# A nanobody against UPF0310 protein C4N9_14525

The target is UPF0310 protein C4N9_14525, from Pseudomonadota.

Target sequence: MSVRNWIAVASADHVAKGRQGGFMQVNHGKEAPLRRLRPGDVVAYYSPRQQMRGGEPRQAFTALGVVADGPIYRGEMGNGDTAHRRDVTWQATQDAPIRPLLAHLSFGGPHWGAPFRYGLFEITAEDMAVIADAMRPA

Starting nanobody, numbered sequentially along the chain: QVQLVESGGGLVQPGGSLRLSCAASGFTVSGSTMNWYRQVPGQGLEWVTSIYLPDLKTYADSVKGRFTVSRDNPKSTVSLQMNSLKPEDTGVYYCMAIVRRRGVTKHWGQGTQVTVSS

Predicted complex (target, then binder):
Amino acid sequence: MSVRNWIAVASADHVAKGRQGGFMQVNHGKEAPLRRLRPGDVVAYYSPRQQMRGGEPRQAFTALGVVADGPIYRGEMGNGDTAHRRDVTWQATQDAPIRPLLAHLSFGGPHWGAPFRYGLFEITAEDMAVIADAMRPA
Amino acid sequence: QVQLVESGGGLVQPGGSLRLSCAASGFTVSGSTMNWYRQVPGQGLEWVTSIYLPDLKTYADSVKGRFTVSRDNPKSTVSLQMNSLKPEDTGVYYCMAIVRRRGVTKHWGQGTQVTVSS
């Protein structure tokens, strides 16, 4: 099976919870997007803002990892709600603003934000290499 | 100045193996994303593999399970072990580095020819 490269979208505070817990969620905890992922796939989180509502802009890649073995499962979001998750082996990284990278990304044209509205989309290996380089620890 | 020099290409029979090497200078290999591409006759450049962060490696579907990328940071080299070679693997193999200084720049080597033929 081929390894694929993905951008997932979530606010920075939600990404931080996933990093601490070793998991990912997308699209407010929906299952269907997670079924597109396979163990070994590479995921970079992009965070448009610090918090889901009313937060400051972030516009940065905030996590990078590899989808781990194991199934989709349900986890608690707090307040009794649940969301679907996949486990991820997150790498030690630093956040990387997206704007300086756009000129080097194949989707970096004037409408670069359009695919981000889907919450999870596939990118090329070359694009992931640009993102991962920008996120390397200081 | 950044330089990348590939070596190790050659003529090999189907099913054979080759080990390509990319000698890097002018930047820190351990802190960079290193890549292999190939140009197959009559086609554009095809991404083959990347190695970034300490040991995160990714491969194109066409080579997965047959090719292994590695790096030797003290020697400033990146290697591509190619096993179970097929005629479809014939092409010019390029090493490419993504280097961060005052921005992101991509640097390419001169390429090394791999020919898989009876």
């Amino acid at each position: 099976m081929s390894v694929r490269n993905w951008i997932a979208v979530a606010s920075a505070d939600h990404v931080a919870k996933g990093r601490q817990g070793g998991f990912m969620q997308v699209n407010h905890g929906k299952e269907a997007p997670l079924r597109r992922l396979r163990p070994g796939d590479v995921v970079a989180y992009y965070s448009p803002r610090q918090q889901m509502r009313g937060g400051e802009p972030r516009q940065a890649f905030t996590a990078l990892g590899v989808v781990a073995d194991g199934p989709i499962y349900r986890g608690e979001m707090g307040n009794g709600d649940t969301a679907h998750r996949r486990d991820v082996t997150w790498q030690a990284t630093q956040d990387a603003p997206i704007r300086p990278l756009l000129a080097h990304l194949s989707f970096g044209g004037p409408h670069w934000g359009a695919p981000f509205r889907y919450g999870l989309f596939e990118i090329t290996a070359e694009d992931m290499a640009v993102i991962a380089d920008a996120m390397r620890p200081a | 100045q950044v330089q990348l020099v590939e070596s190790g290409g050659g003529l090999v029979q189907p099913g054979g193996s080759l080990r390509l090497s990319c000698a890097a200078s002018g930047f820190t290999v351990s802190g960079s994303t290193m890549n292999w591409y190939r140009q197959v006759p009559g086609q554009g450049l095809e991404w083959v593999t990347s190695i970034y962060l300490p040991d995160l490696k990714t491969y194109a579907d066409s080579v997965k399970g047959r090719f292994t990328v590695s790096r030797d940071n003290p020697k400033s080299t990146v290697s591509l072990q190619m096993n179970s070679l097929k005629p479809e693997d014939t092409g010019v193999y390029y090493c490419m580095a993504i280097v961060r200084r005052r921005g992101v720049t991509k640097h390419w080597g001169q390429g090394t020819q791999v020919t898989v033929s009876s």

Every structure and every change in binding described here is computed rather than measured.

## The CDR loops

The first variant pairs T33→S in CDR1 with V104→L in CDR3, and per the model it probably boosts affinity. The starting nanobody has no reliable placement on the target, but this one docks. Binder S33 rests on target A129 and hydrogen-bonds to the backbone of A129 and D133 in the C-terminal helix, while binder L104 lies against target H104. Either mutation could be responsible, and both enter the template, the best design so far.

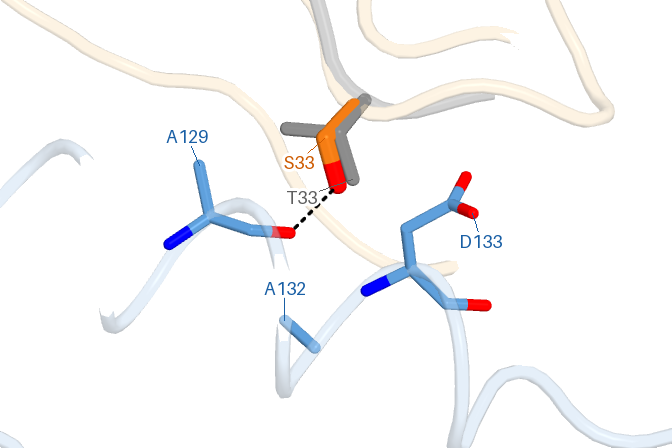
T33→S beside target A129, A132 and D133, with the old side chain gray, the new one orange and target residues blue. The close-ups each come from a single predicted structure, whose polar contacts are dashed; only those that persist from model to model count as bonds in the text.

Carrying Y52→I in CDR2, the binder is expected to attach more firmly. The tyrosine covers target M128, A129 and A132, and isoleucine keeps only the alanines. However, binder L53 now reaches A132, and the backbone of binder S32 gains a hydrogen bond to target R136. The smaller side chain may let the loops settle closer to the helix. I52 is kept.

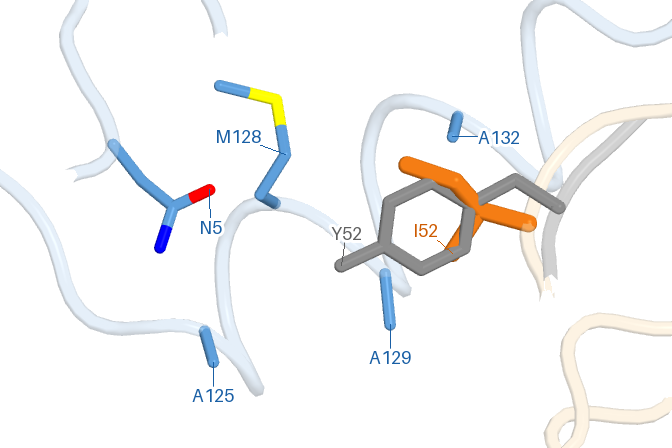
Y52→I with target M128, A129 and A132.

Predicted affinity for the S30→G variant goes down. This CDR1 residue hydrogen-bonds to target R136 through its backbone, as does the glycine, so the contacts do not explain the loss. The template retains serine.

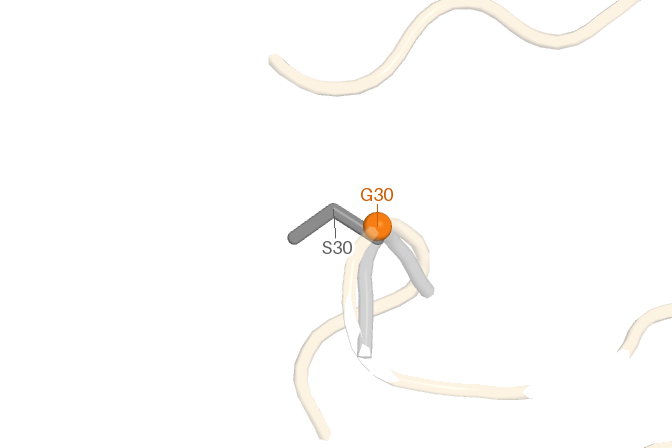
S30→G, with no target residue near enough to draw.

## CDR3 and CDR1 along the helix

For I98→Y in CDR3, the computed verdict is strongly detrimental. The isoleucine sits on target A129, V130 and D133, and with tyrosine the binder has no dependable pose. A long, rigid ring is probably too large for this spot on the helix.

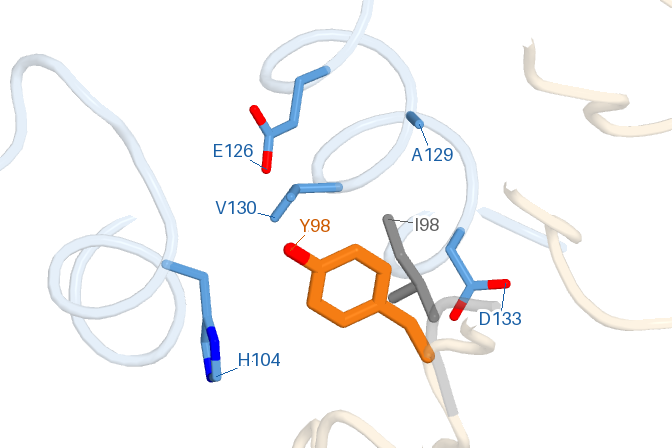
I98→Y with target E126, A129, V130 and D133.

As a result of G31→D, S32→H and S33→T in CDR1, plus R100→N in CDR3, much of the predicted affinity is lost. In the template, the backbones of binder G31 and S32 bond to target R136, S33 holds A129 and D133, and R100 leans on A134. The variant no longer docks convincingly, and the blame cannot be divided among its mutations.

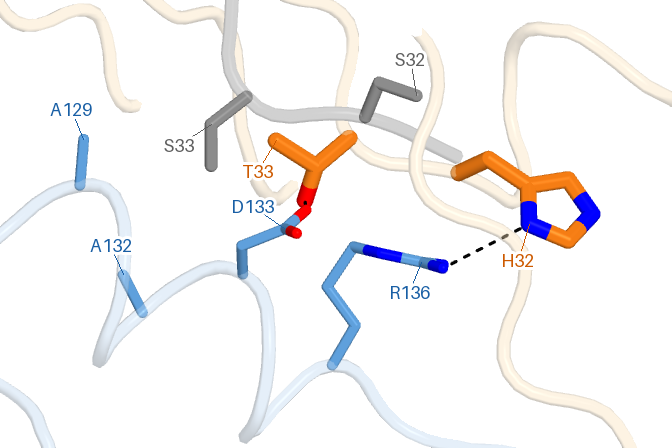
S33→T and S32→H with target A129, A132, D133 and R136.

The model suggests that S33→G with K106→R sharply lowers affinity. Binder K106, in CDR3, forms a salt bridge with target E126 and a hydrogen bond to the backbone of H104. Arginine preserves the charge but changes its shape, while glycine removes the hydroxyl that S33 offers the helix. Either might explain why no trustworthy pose remains.

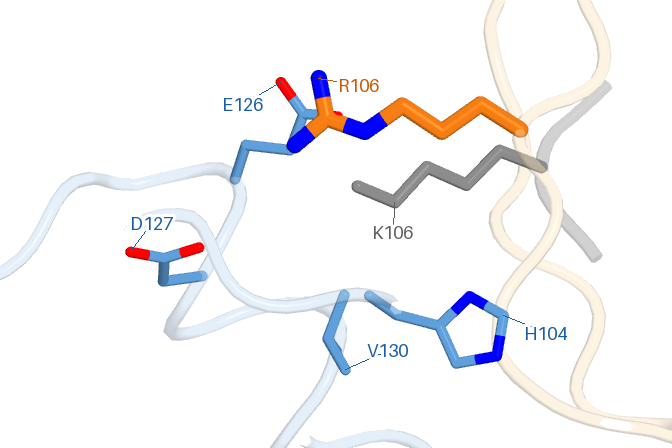
K106→R near target H104 and E126, with the variant laid onto the earlier design's pose.

## CDR2 and its surroundings

With T58→F and Y59→E, both in CDR2, the binder is predicted to hold less firmly. The original residues reach only target V3. F58 spreads over V42, M128, A129 and A132, and E59 grazes A125, but the whole pose shifts. Binder S33 trades its bond to the A129 backbone for bonds to D133 and R136, L53 leaves A132, and S32 lets go of R136. The new packing seems to cost more than it brings, so the template stands.

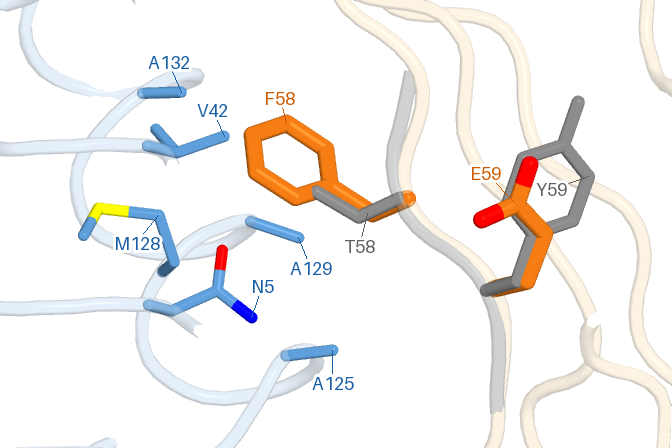
T58→F and Y59→E with target V42, A125, M128, A129 and A132, the old binder laid onto the new pose.

Modelled affinity for the P54→G variant goes up. This CDR2 proline only brushes target R136, glycine makes no lasting contact, and binder S32 even loses its backbone bond to R136. The contacts offer no explanation, though glycine may relieve strain in the turn. G54 joins the template.

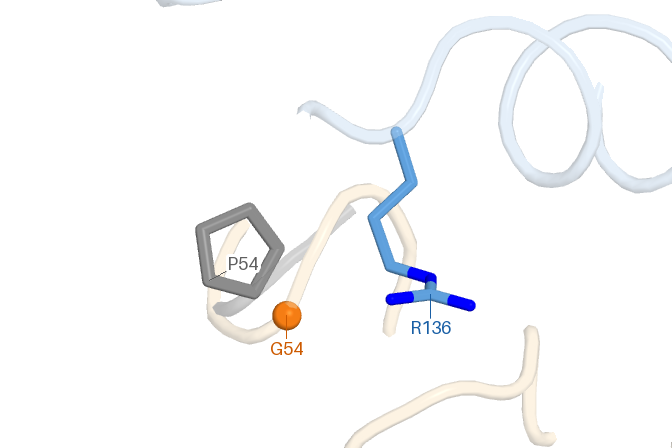
P54→G beside target R136.

The next variant combines V29→I in CDR1, I52→Y and T58→I in CDR2, and L104→F in CDR3, and is predicted to be very detrimental. Binder residue 29 stays clear of the target, but the others add contacts. Y52 bonds to target N5 and the A125 backbone, I58 meets V3 and V42, and F104 extends from H104 to L101, V130, D133 and A134.

Meanwhile, binder I98 loses its packing on target D133, R100 its salt bridge to that aspartate, and K106 its bond to the H104 backbone. The added bulk plausibly unseats CDR3. Tyrosine has already fared worse than isoleucine at position 52, but its share here is unknown.

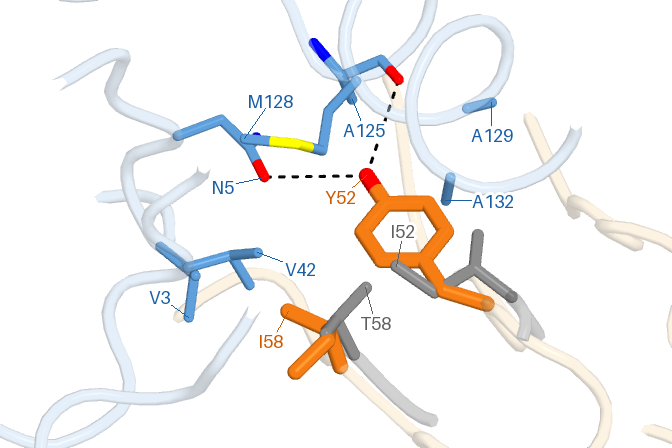
I52→Y and T58→I with target V3, N5, V42, A125, M128, A129 and A132.

## Around target D133

Through S32→H, T58→L, V99→I and R100→Y, a great deal of predicted affinity is gained. Binder S32 only skims target D133 and R136, whereas H32 packs against both and hydrogen-bonds to D133. L58 exchanges a faint contact with target V42 for a nonpolar seat on A125 and M128, and I99 just reaches D133.

Binder R100 has a salt bridge to D133, but also puts its positive charge near target R136. Y100 gives up the bridge, escapes that repulsion and extends the packing from D133 and A134 to target P100 and L101. Framework Y37 gains a hydrogen bond to target E126, while binder D61, M96 and K106 each lose a contact.

No single mutation can take the credit, and all four enter the template. H32 also appeared in a variant that failed to dock, so its effect there cannot be read from that result alone.

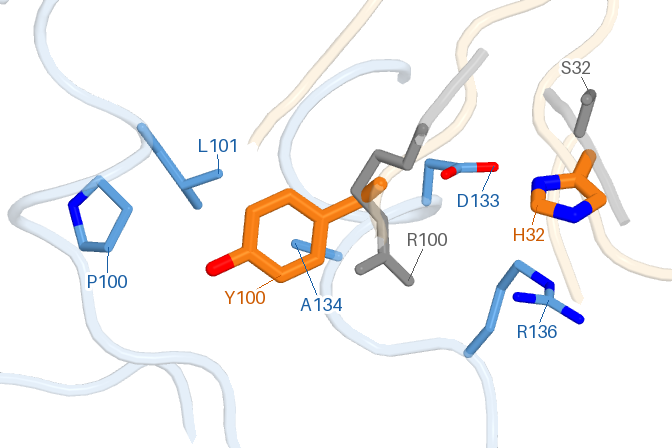
R100→Y and S32→H with target P100, L101, D133, A134 and R136.

According to the model, S33→W with Y100→N probably cuts affinity severely. Tryptophan puts the largest side chain where serine fits closely against target A129, and asparagine removes the ring lying on target P100 and L101. No credible pose survives, and either change could be the cause.

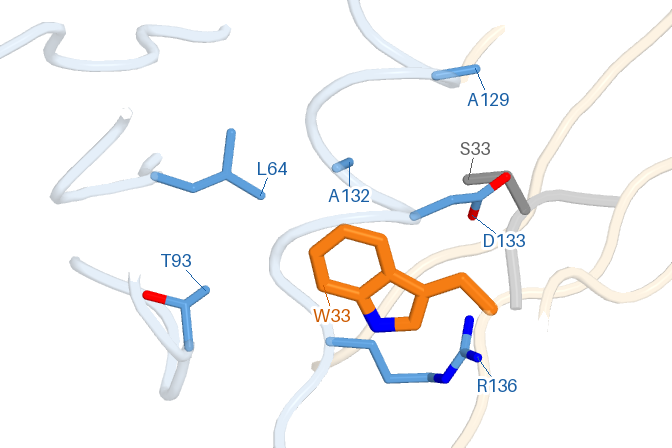
S33→W with target A129, A132, D133 and R136.

Carrying I98→K, the binder is expected to attach far less firmly. Lysine does form a salt bridge with target D133, but it abandons A129 and V130. The pose shifts, and although CDR2 picks up some packing, binder H32 loses its hold on D133 and R136. Taken with the tyrosine result, this suggests that position 98 needs a compact hydrophobic side chain.

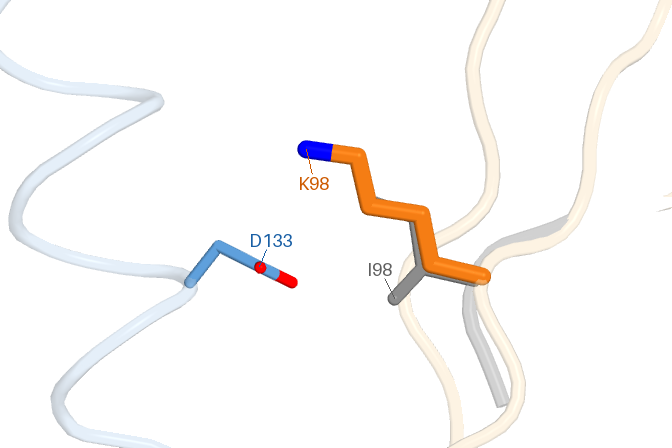
I98→K with target D133, the old binder laid onto the new pose.

## The target's strands and helix face

Predicted affinity for the L56→D variant drops steeply. This CDR2 leucine packs against target V66, on a strand, and Q91, in a loop. With aspartate the model finds no convincing placement, probably because a charge that prefers water replaces a hydrophobic contact.

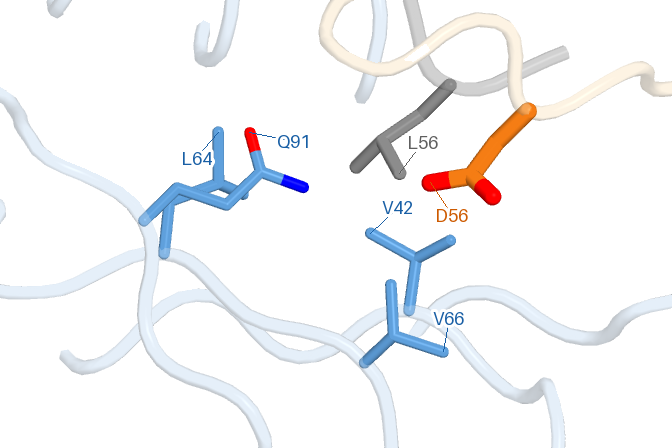
L56→D with target V42, L64, V66 and Q91.

For S33→T together with S50→T in CDR2, the modelled verdict is heavily detrimental. Both serines face target A129, S33 closely and S50 only lightly. Each threonine adds just a methyl group, yet the pose becomes unreliable, which suggests very little spare room over this alanine. Which methyl matters is unresolved.

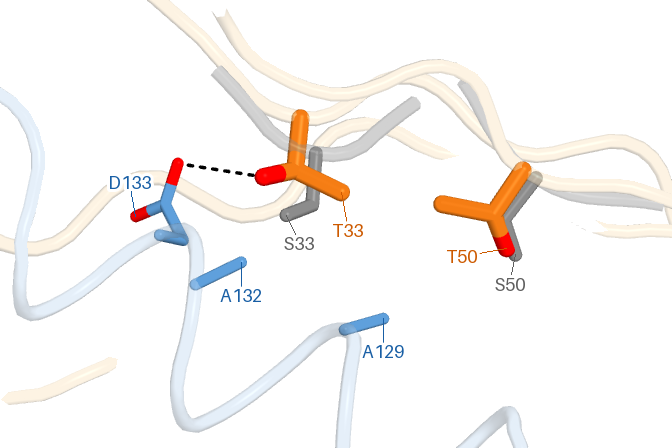
S33→T and S50→T with target A129, A132 and D133.

With I99→L in CDR3, predicted affinity is essentially neither gained nor lost. Both residues make only glancing contact with target D133, so the branching of the side chain appears to matter little. The template keeps isoleucine.

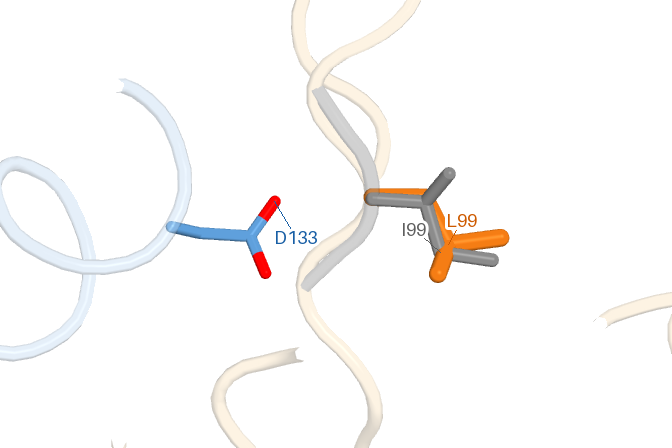
I99→L beside target D133.

## What this target wants

The best design is predicted to bind far better than the start, with a confidently modelled interface. It carries S32→H, T33→S, Y52→I, P54→G, T58→L, V99→I, R100→Y and V104→L.

Final sequence: QVQLVESGGGLVQPGGSLRLSCAASGFTVSGHSMNWYRQVPGQGLEWVTSIILGDLKLYADSVKGRFTVSRDNPKSTVSLQMNSLKPEDTGVYYCMAIIYRRGLTKHWGQGTQVTVSS

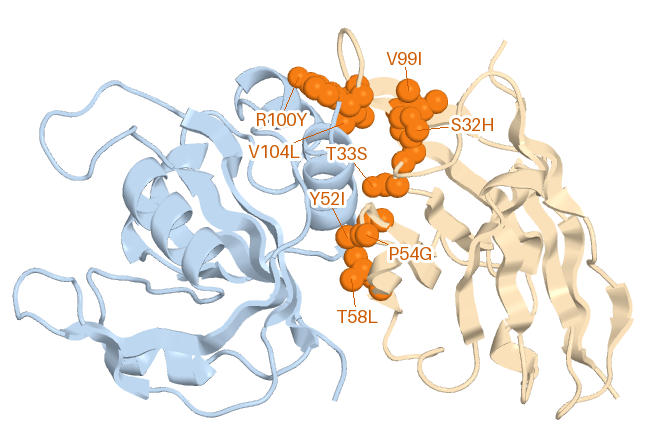
The whole final complex, with the target pale blue, the binder pale orange and side chains that differ from the start as orange spheres.

The predictions favor a close, largely nonpolar fit to the target helix from A125 to M135. Binder I52, L58 and I98 cover its face with medium-sized aliphatic side chains. Serine appears to suit binder position 33, over target A129: every design with threonine, glycine or tryptophan there lacks a reliable pose, although none isolates that change.

Around this core, the favored design has leucines at binder 53 and 56 reaching target L64 and V66, respectively. Binder Y100 covers target P100 and L101, and binder L104 meets target H104 and V130. Hydrogen bonds come from binder H32 to target D133 and from framework Y37 to target E126. In the CDRs, the model also prefers serine to glycine at 30 and glycine to proline at 54, while 99 accepts isoleucine or leucine.

The predictions argue against tyrosine at binder 52 or 98, and against a charge in place of L56 or I98. Extra contacts, even a salt bridge, bring no predicted benefit in the variants where the loops lose their existing fit to the helix.